# Designing a minibinder for a YfhL ferredoxin

How does a helical binder hold a surface made largely of loops, where acidic side chains and exposed backbone lie among cysteines and small nonpolar patches? Polar groups that give up water need new partners, and nonpolar ones need a close fit. This is the problem posed by a bacterial YfhL family 4Fe-4S dicluster ferredoxin, here paired with a 94-residue minibinder. All structures and binding outcomes below come from computation, not measurement.

The target sequence is MHWQRNSTYPKDSWERKVKQPGQESCEEGKRMALKITDECISCGACEPDCPNQAITEGDTIYVIDPDRCTECVGSHESSRCVDVCPVDCCVPDSDHEETKEQLLAKWRSLHPGEEPAAGTY

The starting binder is SIRELFEIVRELGRKDFESDLELMREFFRRFRRRFPRRYDEDFFRRHKRHMARFYEDFVDLVERMRREGISEREFLRFLEEPDNRFMLDYVRRQ

Here is the predicted structure of the unmutated complex.
């Protein structure tokens, strides 16, 4: 037995309408390196594994906060949510990529006074 | 307990879902409420493949519950299958 109907990814939450003026400078950081697709089954396995607490339960599926997602740069050698998802719905957002230097800087801002784990950047 | 998990199966068997995805999303919402304790951060990583197979088999089980009903004993036999036993072990540790 497979999916009978597609879950439509809500698109209006990502399009600009209200949040456009003077916020262009944060757009790449907010567009995230990873996103959760509408294949998500809401199992919740990814939430406790996120070292930055970037993942929360949304109205229908889990959601990655792009301001907190570092693709696990600083904490782990690979993205934990990608490794744990049983339906592989945690994917790169090709529209908004960040360099490892940008991801590490974000990680340091989220973990003040800590040292990044070796081999994770 | 296993009985609490079986109650979720009974509840799902009384509802119509537009898709298998909606069924599984509702299962996990109910599952989290009944079994809120977290125990082992690597559990889901160790059982990723079992979770994927469980999903397919569980949808079939719920459909069978809807059509003809299943007993708690039949549900236990489902959980005792090698591919599903990880869920039995998880529930027992709660």
């Amino acid at each position: 037995m497979h999916w009978q109907r597609n879950s439509t990814y809500p698109k209006d939450s990502w399009e600009r309408k209200v949040k456009q003026p003077g916020q262009e400078s944060c757009e790449e950081g907010k567009r995230m390196a990873l996103k959760i697709t509408d294949e998500c089954i809401s199992c919740g396995a990814c939430e406790p594994d996120c070292p930055n607490q970037a993942i929360t339960e949304g109205d229908t599926i889990y959601v990655i906060d792009p301001d907190r997602c570092t693709e696990c740069v600083g904490s782990h050698e690979s993205s934990r949510c990608v490794d744990v998802c049983p339906v592989d719905c945690c994917v790169p957002d090709s529209d908004h990529e960040e360099t490892k230097e940008q991801l590490l800087a974000k990680w340091r801002s989220l973990h003040p006074g800590e040292e990044p784990a070796a081999g994770t950047y | 307990s296993i009985r609490e998990l079986f109650e979720i199966v009974r509840e799902l068997g009384r509802k119509d879902f537009e898709s298998d995805l909606e069924l599984m999303r509702e299962f996990f919402r109910r599952f989290r409420r009944r079994f809120p304790r977290r125990y082992d951060e690597d559990f889901f990583r160790r059982h990723k493949r079992h979770m994927a197979r469980f999903y397919e088999d569980f949808v079939d089980l719920v459909e069978r519950m809807r059509r003809e009903g299943i007993s708690e004993r039949e549900f236990l036999r489902f959980l005792e299958e090698p591919d599903n036993r990880f869920m039995l072990d998880y529930v027992r540790r709660q």

Each trial changes binder residues in the parent, the best design so far, and is compared with it. Only improvements are carried forward.

## Trial 1: K48R+M51Y

On binder helix 3, Lys48 hydrogen-bonds to the backbone of target Val82 and Cys85 and forms a salt bridge with Asp88. Both it and binder Met51 touch target Pro86. Keep or toss K48R+M51Y?

Toss; predicted binding worsens. The arginine retains target Cys85 and Asp88 but loses Val82 and Pro86, while the tyrosine stays against Pro86. Binder Tyr55 also leaves target Val87. The thinner contact may explain the decline, but neither change is tested alone.

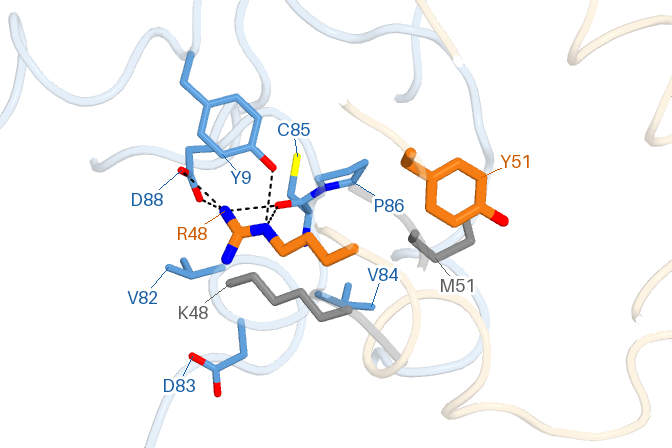
K48R+M51Y near target Cys85, Pro86 and Asp88, with old side chains gray, new ones orange and target residues blue. Only one of the repeated predictions is pictured each time, with dashes for its possible hydrogen bonds; only those that persist from model to model count as bonds in the text.

## Trial 2: L21Y+R38Y

Binder Leu21, on helix 2, rests against target Ile41, and binder Arg38, in a loop, against target Pro48. Would L21Y+R38Y strengthen the grip?

No, the modelled grip weakens, and the binder cannot be placed reliably. A tyrosine may be too bulky for the leucine's place, though the loop change could equally be responsible.

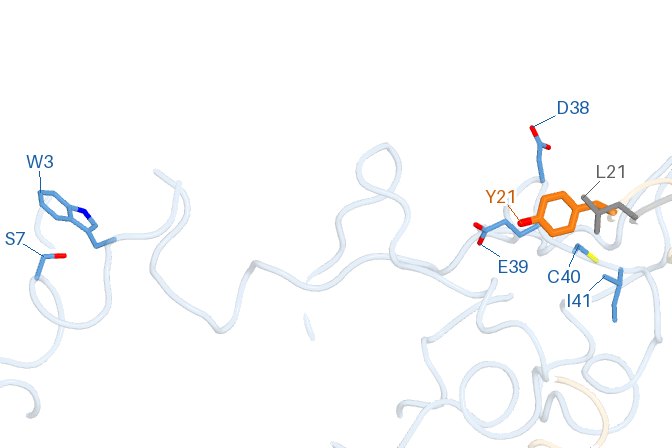
L21Y near target Asp38, Cys40 and Ile41.

## Trial 3: R25M+F28I

On helix 2, binder Arg25 hydrogen-bonds to the backbone of target Asp38 and Cys40 and lies against Ile41, Ser42 and Thr60. Binder Phe28 covers target Ile41, Ser42 and Cys43. Should I expect R25M+F28I to boost binding?

No, expect a steep decline. No trustworthy arrangement of the complex emerges. Methionine cannot donate arginine's hydrogen bonds, and isoleucine lacks phenylalanine's broad face, so either loss could matter.

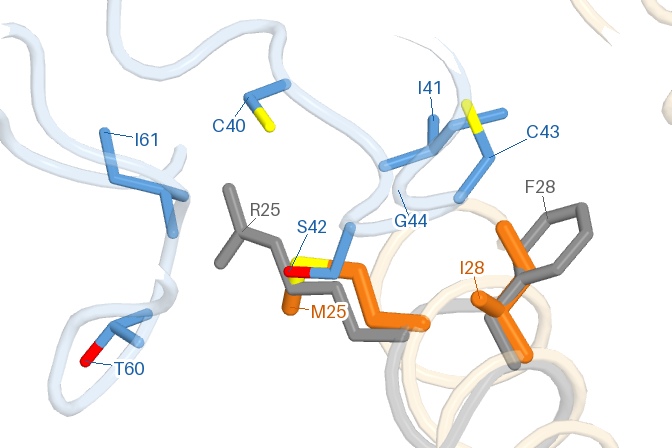
R25M+F28I laid onto the parent's pose, near target Cys40, Ile41, Ser42 and Cys43.

## Trial 4: E41S+Y55R

On helix 3, binder Glu41 grazes target Asp49, while binder Tyr55 leans on target Ile41 and Val87. If I may ask, does E41S+Y55R reduce the hold?

No, the predicted hold is about the same. The binder shifts, the serine hydrogen-bonds to target Asp49, and the arginine only brushes Ile41 and Val87. A polar gain may offset lost packing.

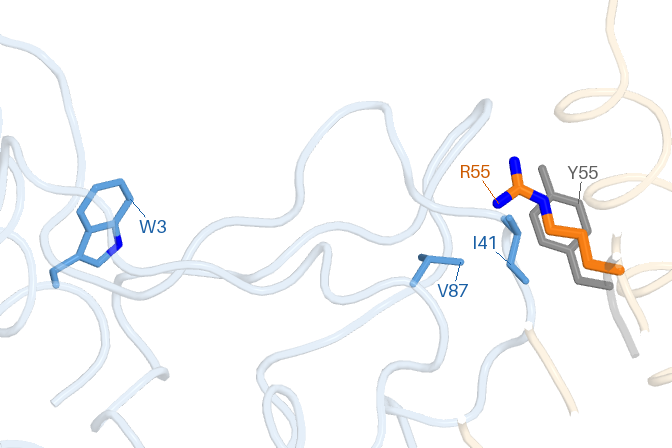
Y55R near target Trp3, Ile41 and Val87.

## Trial 5: K48G+V59D

Binder Lys48 engages target Val82, Cys85, Pro86 and Asp88, whereas binder Val59, further along helix 3, has no lasting contact. The claim is that K48G+V59D binds better than the parent. Agree or disagree?

Disagree; it is predicted to bind worse. Neither new residue holds the target, the binder moves, and its Tyr55 loses target Val87. Removing the lysine's bonds is a plausible cause, although glycine and aspartate can also destabilize a helix.

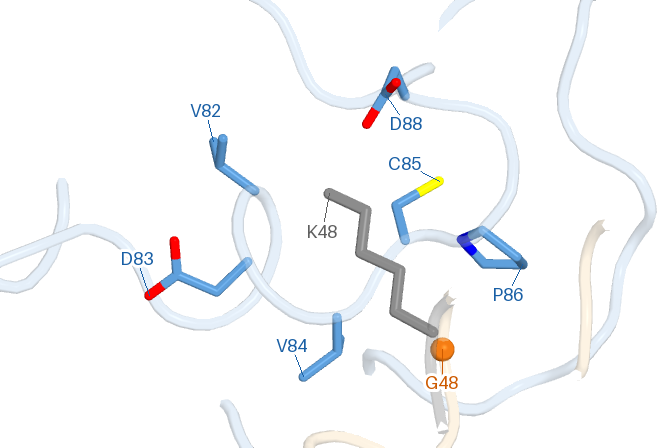
K48G near target Val82, Cys85, Pro86 and Asp88.

## Trial 6: H47L+K48R

On helix 3, binder His47 has no stable partner on the target, while its neighbor Lys48 bonds to target Val82, Cys85 and Asp88. Keep or toss H47L+K48R?

Keep; predicted binding improves, and this becomes the parent. In a shifted pose, the leucine sits against target Cys43 and Pro86. The arginine bonds to the backbone of target Asp83 and Cys85, lies along Asp83 through Pro86, and pairs with Asp88. Binder Tyr39 gains target Pro48 and Asp49, and binder Arg45 escapes the like charge of target Arg80.

Since K48R also appears in the unsuccessful first trial, the leucine's nonpolar bridge between two target loops is an appealing explanation, but the changes may work together.

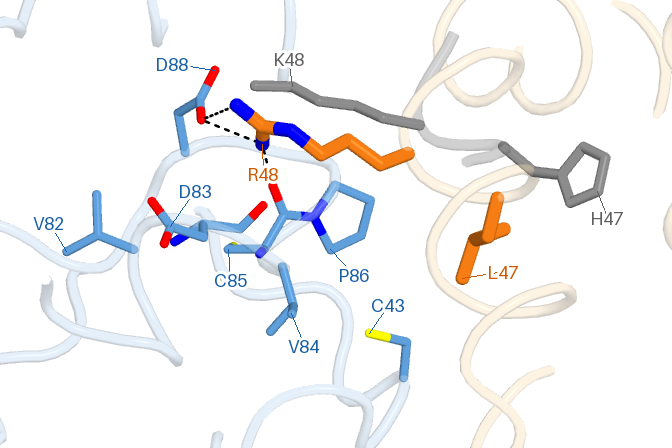
H47L+K48R, with the old binder laid onto the new pose, near target Cys43, Asp83, Pro86 and Asp88.

## Trial 7: D20L+V59E

Binder Asp20, on helix 2, skims target Arg5 and Asn6, and binder Val59 just reaches that same arginine. Would D20L+V59E strengthen the grip?

No, the computed grip is far weaker, and the binder's placement becomes uncertain. Such faint original contacts do not explain so large a loss.

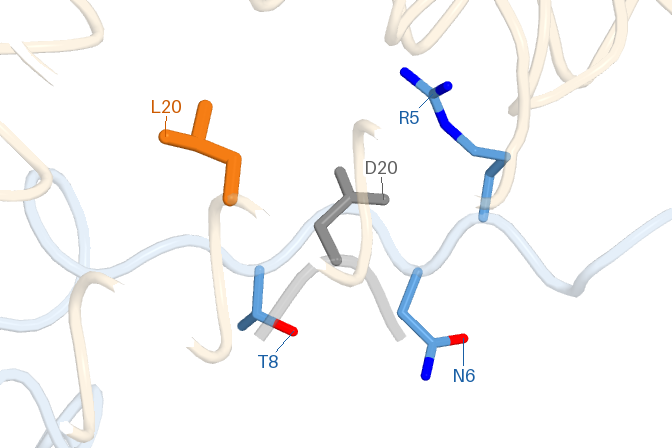
D20L laid onto the parent's pose, near target Arg5, Asn6 and Thr8.

## Trial 8: D20N+E41S+F44H+M51Y

Binder Asp20 grazes target Arg5 and Asn6, and binder Glu41 grazes target Arg80. On helix 3, binder Phe44 covers target Gly44 and Ala45, and binder Met51 meets target Ile41 and Pro86. Should I expect D20N+E41S+F44H+M51Y to boost binding?

Yes, a boost is predicted, and all four changes enter the parent. The pose adjusts, and the tyrosine spans target Ile41, Pro86 and Val87. The histidine keeps target Ala45, while the asparagine and serine make no lasting contact.

The tyrosine ring may cover this nonpolar patch better. In the first trial it reaches only target Pro86, so any benefit probably depends on its surroundings, and no single change can take the credit.

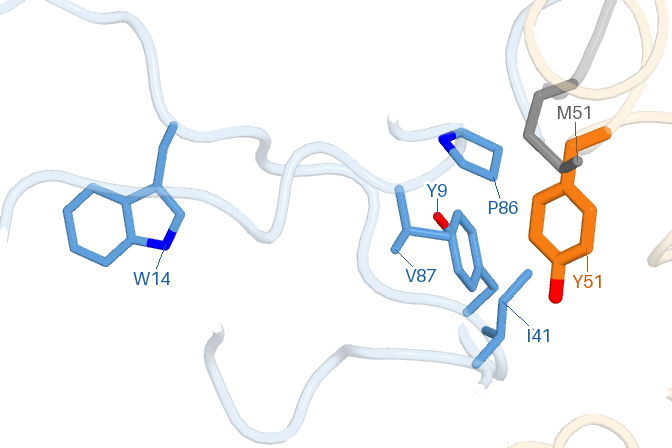
M51Y near target Ile41, Pro86 and Val87.

## Trial 9: H44N+R53K

Binder His44 rests on target Ala45, and binder Arg53, also on helix 3, sits near the like charge of target Arg5. May I ask whether H44N+R53K reduces the hold?

No, the modelled hold is essentially unaffected. The asparagine lightly touches target Ala45, Asp49 and Val84, and the lysine has no regular partner. Binder Tyr39 gains a backbone bond to target Cys43, while binder Arg48 loses packing against target Asp83, so small effects may cancel.

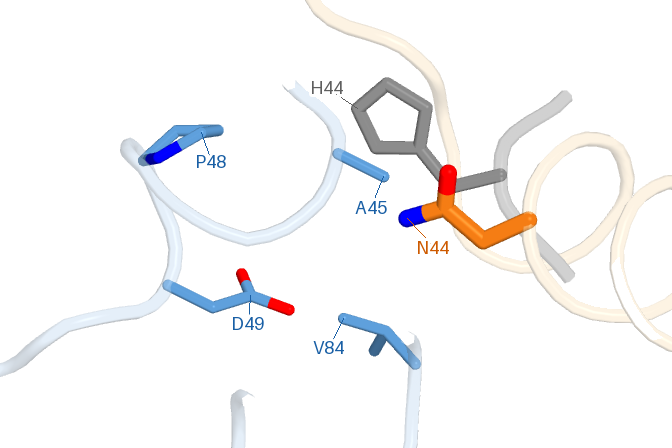
H44N near target Ala45, Asp49 and Val84.

## Trial 10: R25T+R48L

Binder Arg25 bonds to the backbone of target Asp38 and Cys40. Binder Arg48 does likewise at target Asp83 and Cys85, and pairs with Asp88. The claim is that R25T+R48L beats the parent. Agree or disagree?

Disagree; predicted binding is far worse, with no dependable pose. Neither shorter side chain can reproduce arginine's reach and hydrogen bonding, so both helices probably lose an anchor.

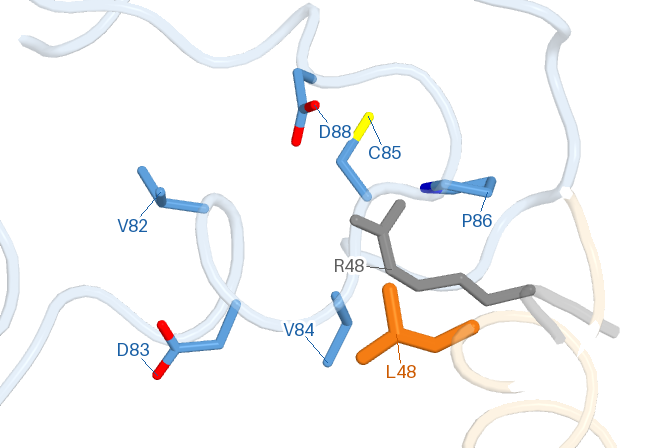
R48L near target Asp83, Cys85 and Asp88.

## Trial 11: S1G+E81S

Binder Ser1 and Glu81 lie in loop regions, and neither is in regular contact with the target. Keep or toss S1G+E81S?

Keep; computed binding improves, and both changes join the parent. The new residues do not engage the target either, so contacts leave this gain unexplained.

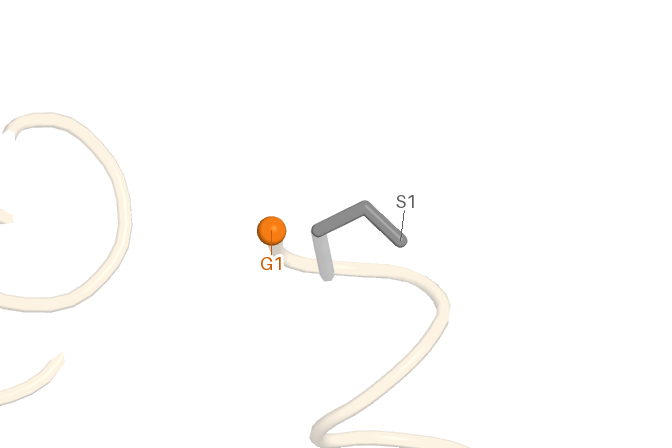
S1G, with no target residue close enough to be drawn.

## Trial 12: R48L+R66D

Binder Arg48 lies along target Asp83 through Pro86 and pairs with Asp88. Binder Arg66, later in helix 3, has no stable contact. Would R48L+R66D strengthen the grip?

No, the predicted grip weakens. The leucine touches only target Val84, and the aspartate finds no partner. Losing the backbone bonds and salt bridge is the likely cost. The decline is milder than with R25T+R48L, perhaps because binder Arg25 remains.

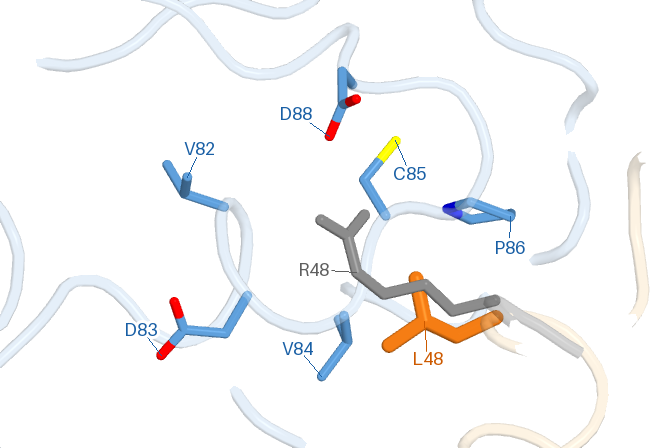
R48L near target Val84, Cys85 and Asp88.

## Trial 13: F28G+Y55H

Binder Phe28 covers target Ile41, Ser42 and Cys43, while binder Tyr55 has no persistent contact in this parent. Should I expect F28G+Y55H to boost binding?

No, expect a large decline. The complex has no reliable arrangement. Glycine removes the ring and favors helices poorly, making F28G the likelier cause. That fits the result of R25M+F28I, though neither trial isolates this position.

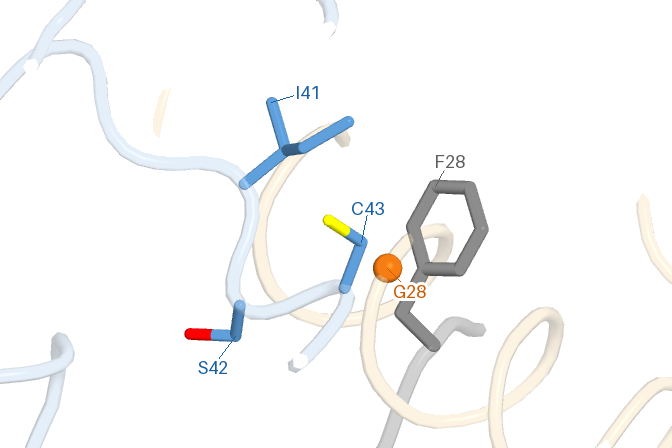
F28G near target Ile41, Ser42 and Cys43.

## Trial 14: Y51R+E63L

Binder Tyr51 lies across target Ile41, Pro86 and Val87, whereas binder Glu63, on the same helix, has no lasting contact. If you don't mind my asking, does Y51R+E63L reduce the hold?

Yes, the predicted hold is greatly reduced. The arginine bonds to the backbone of target Pro86 and pairs with Asp88, but abandons Ile41 and Val87. As the binder shifts, its Leu47 leaves target Cys43 and its Arg48 loses packing against target Cys85. New polar bonds apparently cannot replace this nonpolar fit.

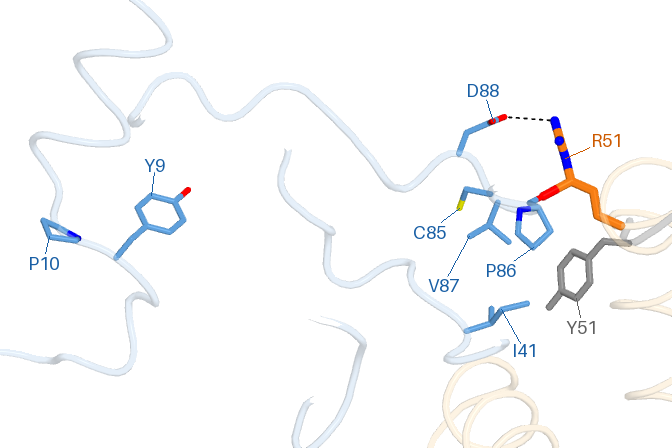
Y51R near target Ile41, Pro86, Val87 and Asp88.

## Trial 15: E18H+Y55Q

Neither binder Glu18, in a loop, nor binder Tyr55 consistently touches the target. The claim is that E18H+Y55Q binds better than the parent. Agree or disagree?

Disagree; it is predicted to be about equal. Neither replacement engages the target. Elsewhere, gains such as a salt bridge from binder Arg38 to target Asp49 may balance losses such as the bond from binder Arg48 to target Asp83.

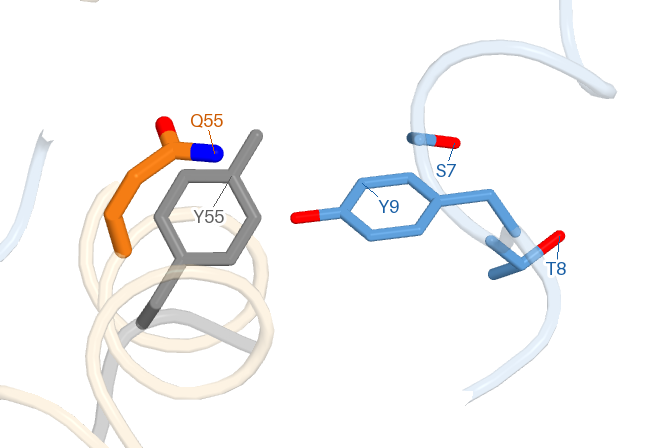
Y55Q near target Ser7, Thr8 and Tyr9.

## Trial 16: H44W+Y55R

Binder His44 touches target Ala45, and binder Tyr55 remains without a regular partner. Keep or toss H44W+Y55R?

Either; computed binding is about the same, so the parent stays. In a shifted pose, the tryptophan spreads over target Cys43, Gly44, Ala45 and Val84, while the arginine is unengaged. Extra contact at this position seems to add little.

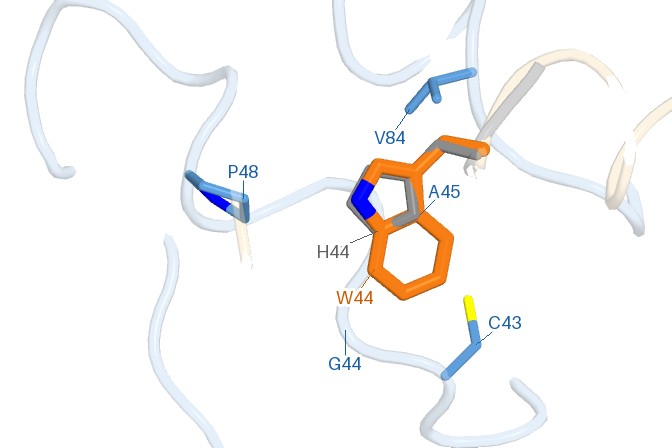
H44W near target Cys43, Gly44, Ala45 and Val84.

## Trial 17: E18T+E56N

Binder Glu18, in its loop, and binder Glu56, on helix 3, both lack stable target contacts. Would E18T+E56N strengthen the grip?

No, predicted binding stays roughly where it is. The replacements also find no partners, suggesting that these two charges matter little to the interface.

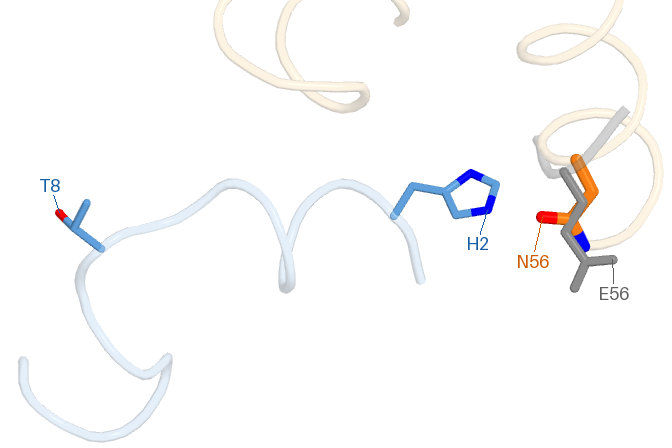
E56N near target His2 and Thr8.

## What does this target want from a binder?

The best design is the parent from trial 11. It carries S1G+D20N+E41S+F44H+H47L+K48R+M51Y+E81S, has a confidently modelled interface, and is predicted to bind far better than the starting binder.

Its sequence is GIRELFEIVRELGRKDFESNLELMREFFRRFRRRFPRRYDSDFHRRLRRHYARFYEDFVDLVERMRREGISEREFLRFLESPDNRFMLDYVRRQ

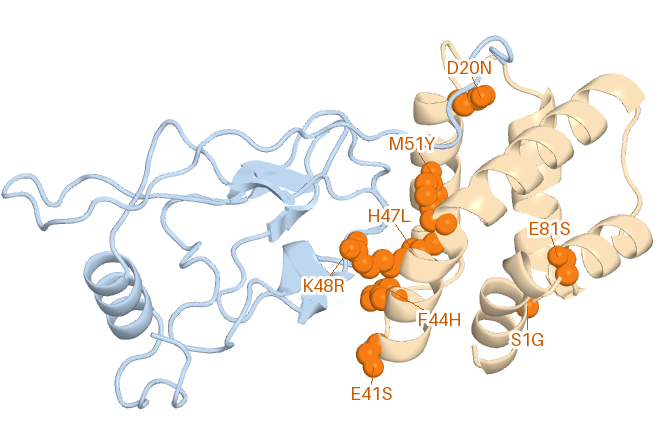
The final complex, with the target pale blue, the binder pale orange and side chains that differ from the start as orange spheres.

The predictions favor long, positive hydrogen-bond donors that reach the target's loop backbone. Binder Arg25 serves target Asp38 and Cys40, and binder Arg48 serves target Asp83 and Cys85 while pairing with Asp88. Binder Arg32 adds bonds to target Ser42, Glu57 and Tyr62, though no trial tests it.

Around these anchors, they favor nonpolar and aromatic packing. Binder Leu21 and Phe28 meet target Ile41, binder Leu47 bridges target Cys43 and Pro86, and binder Tyr51 covers target Ile41, Pro86 and Val87. Binder positions 18, 44 and 55 accept varied side chains with little predicted effect.

Because every trial combines changes, lessons about single positions remain inferences. With that caution, the predictions argue against removing the donors at binder positions 25 and 48, losing the ring at 28, or putting a charge at 51, even one that gains a salt bridge.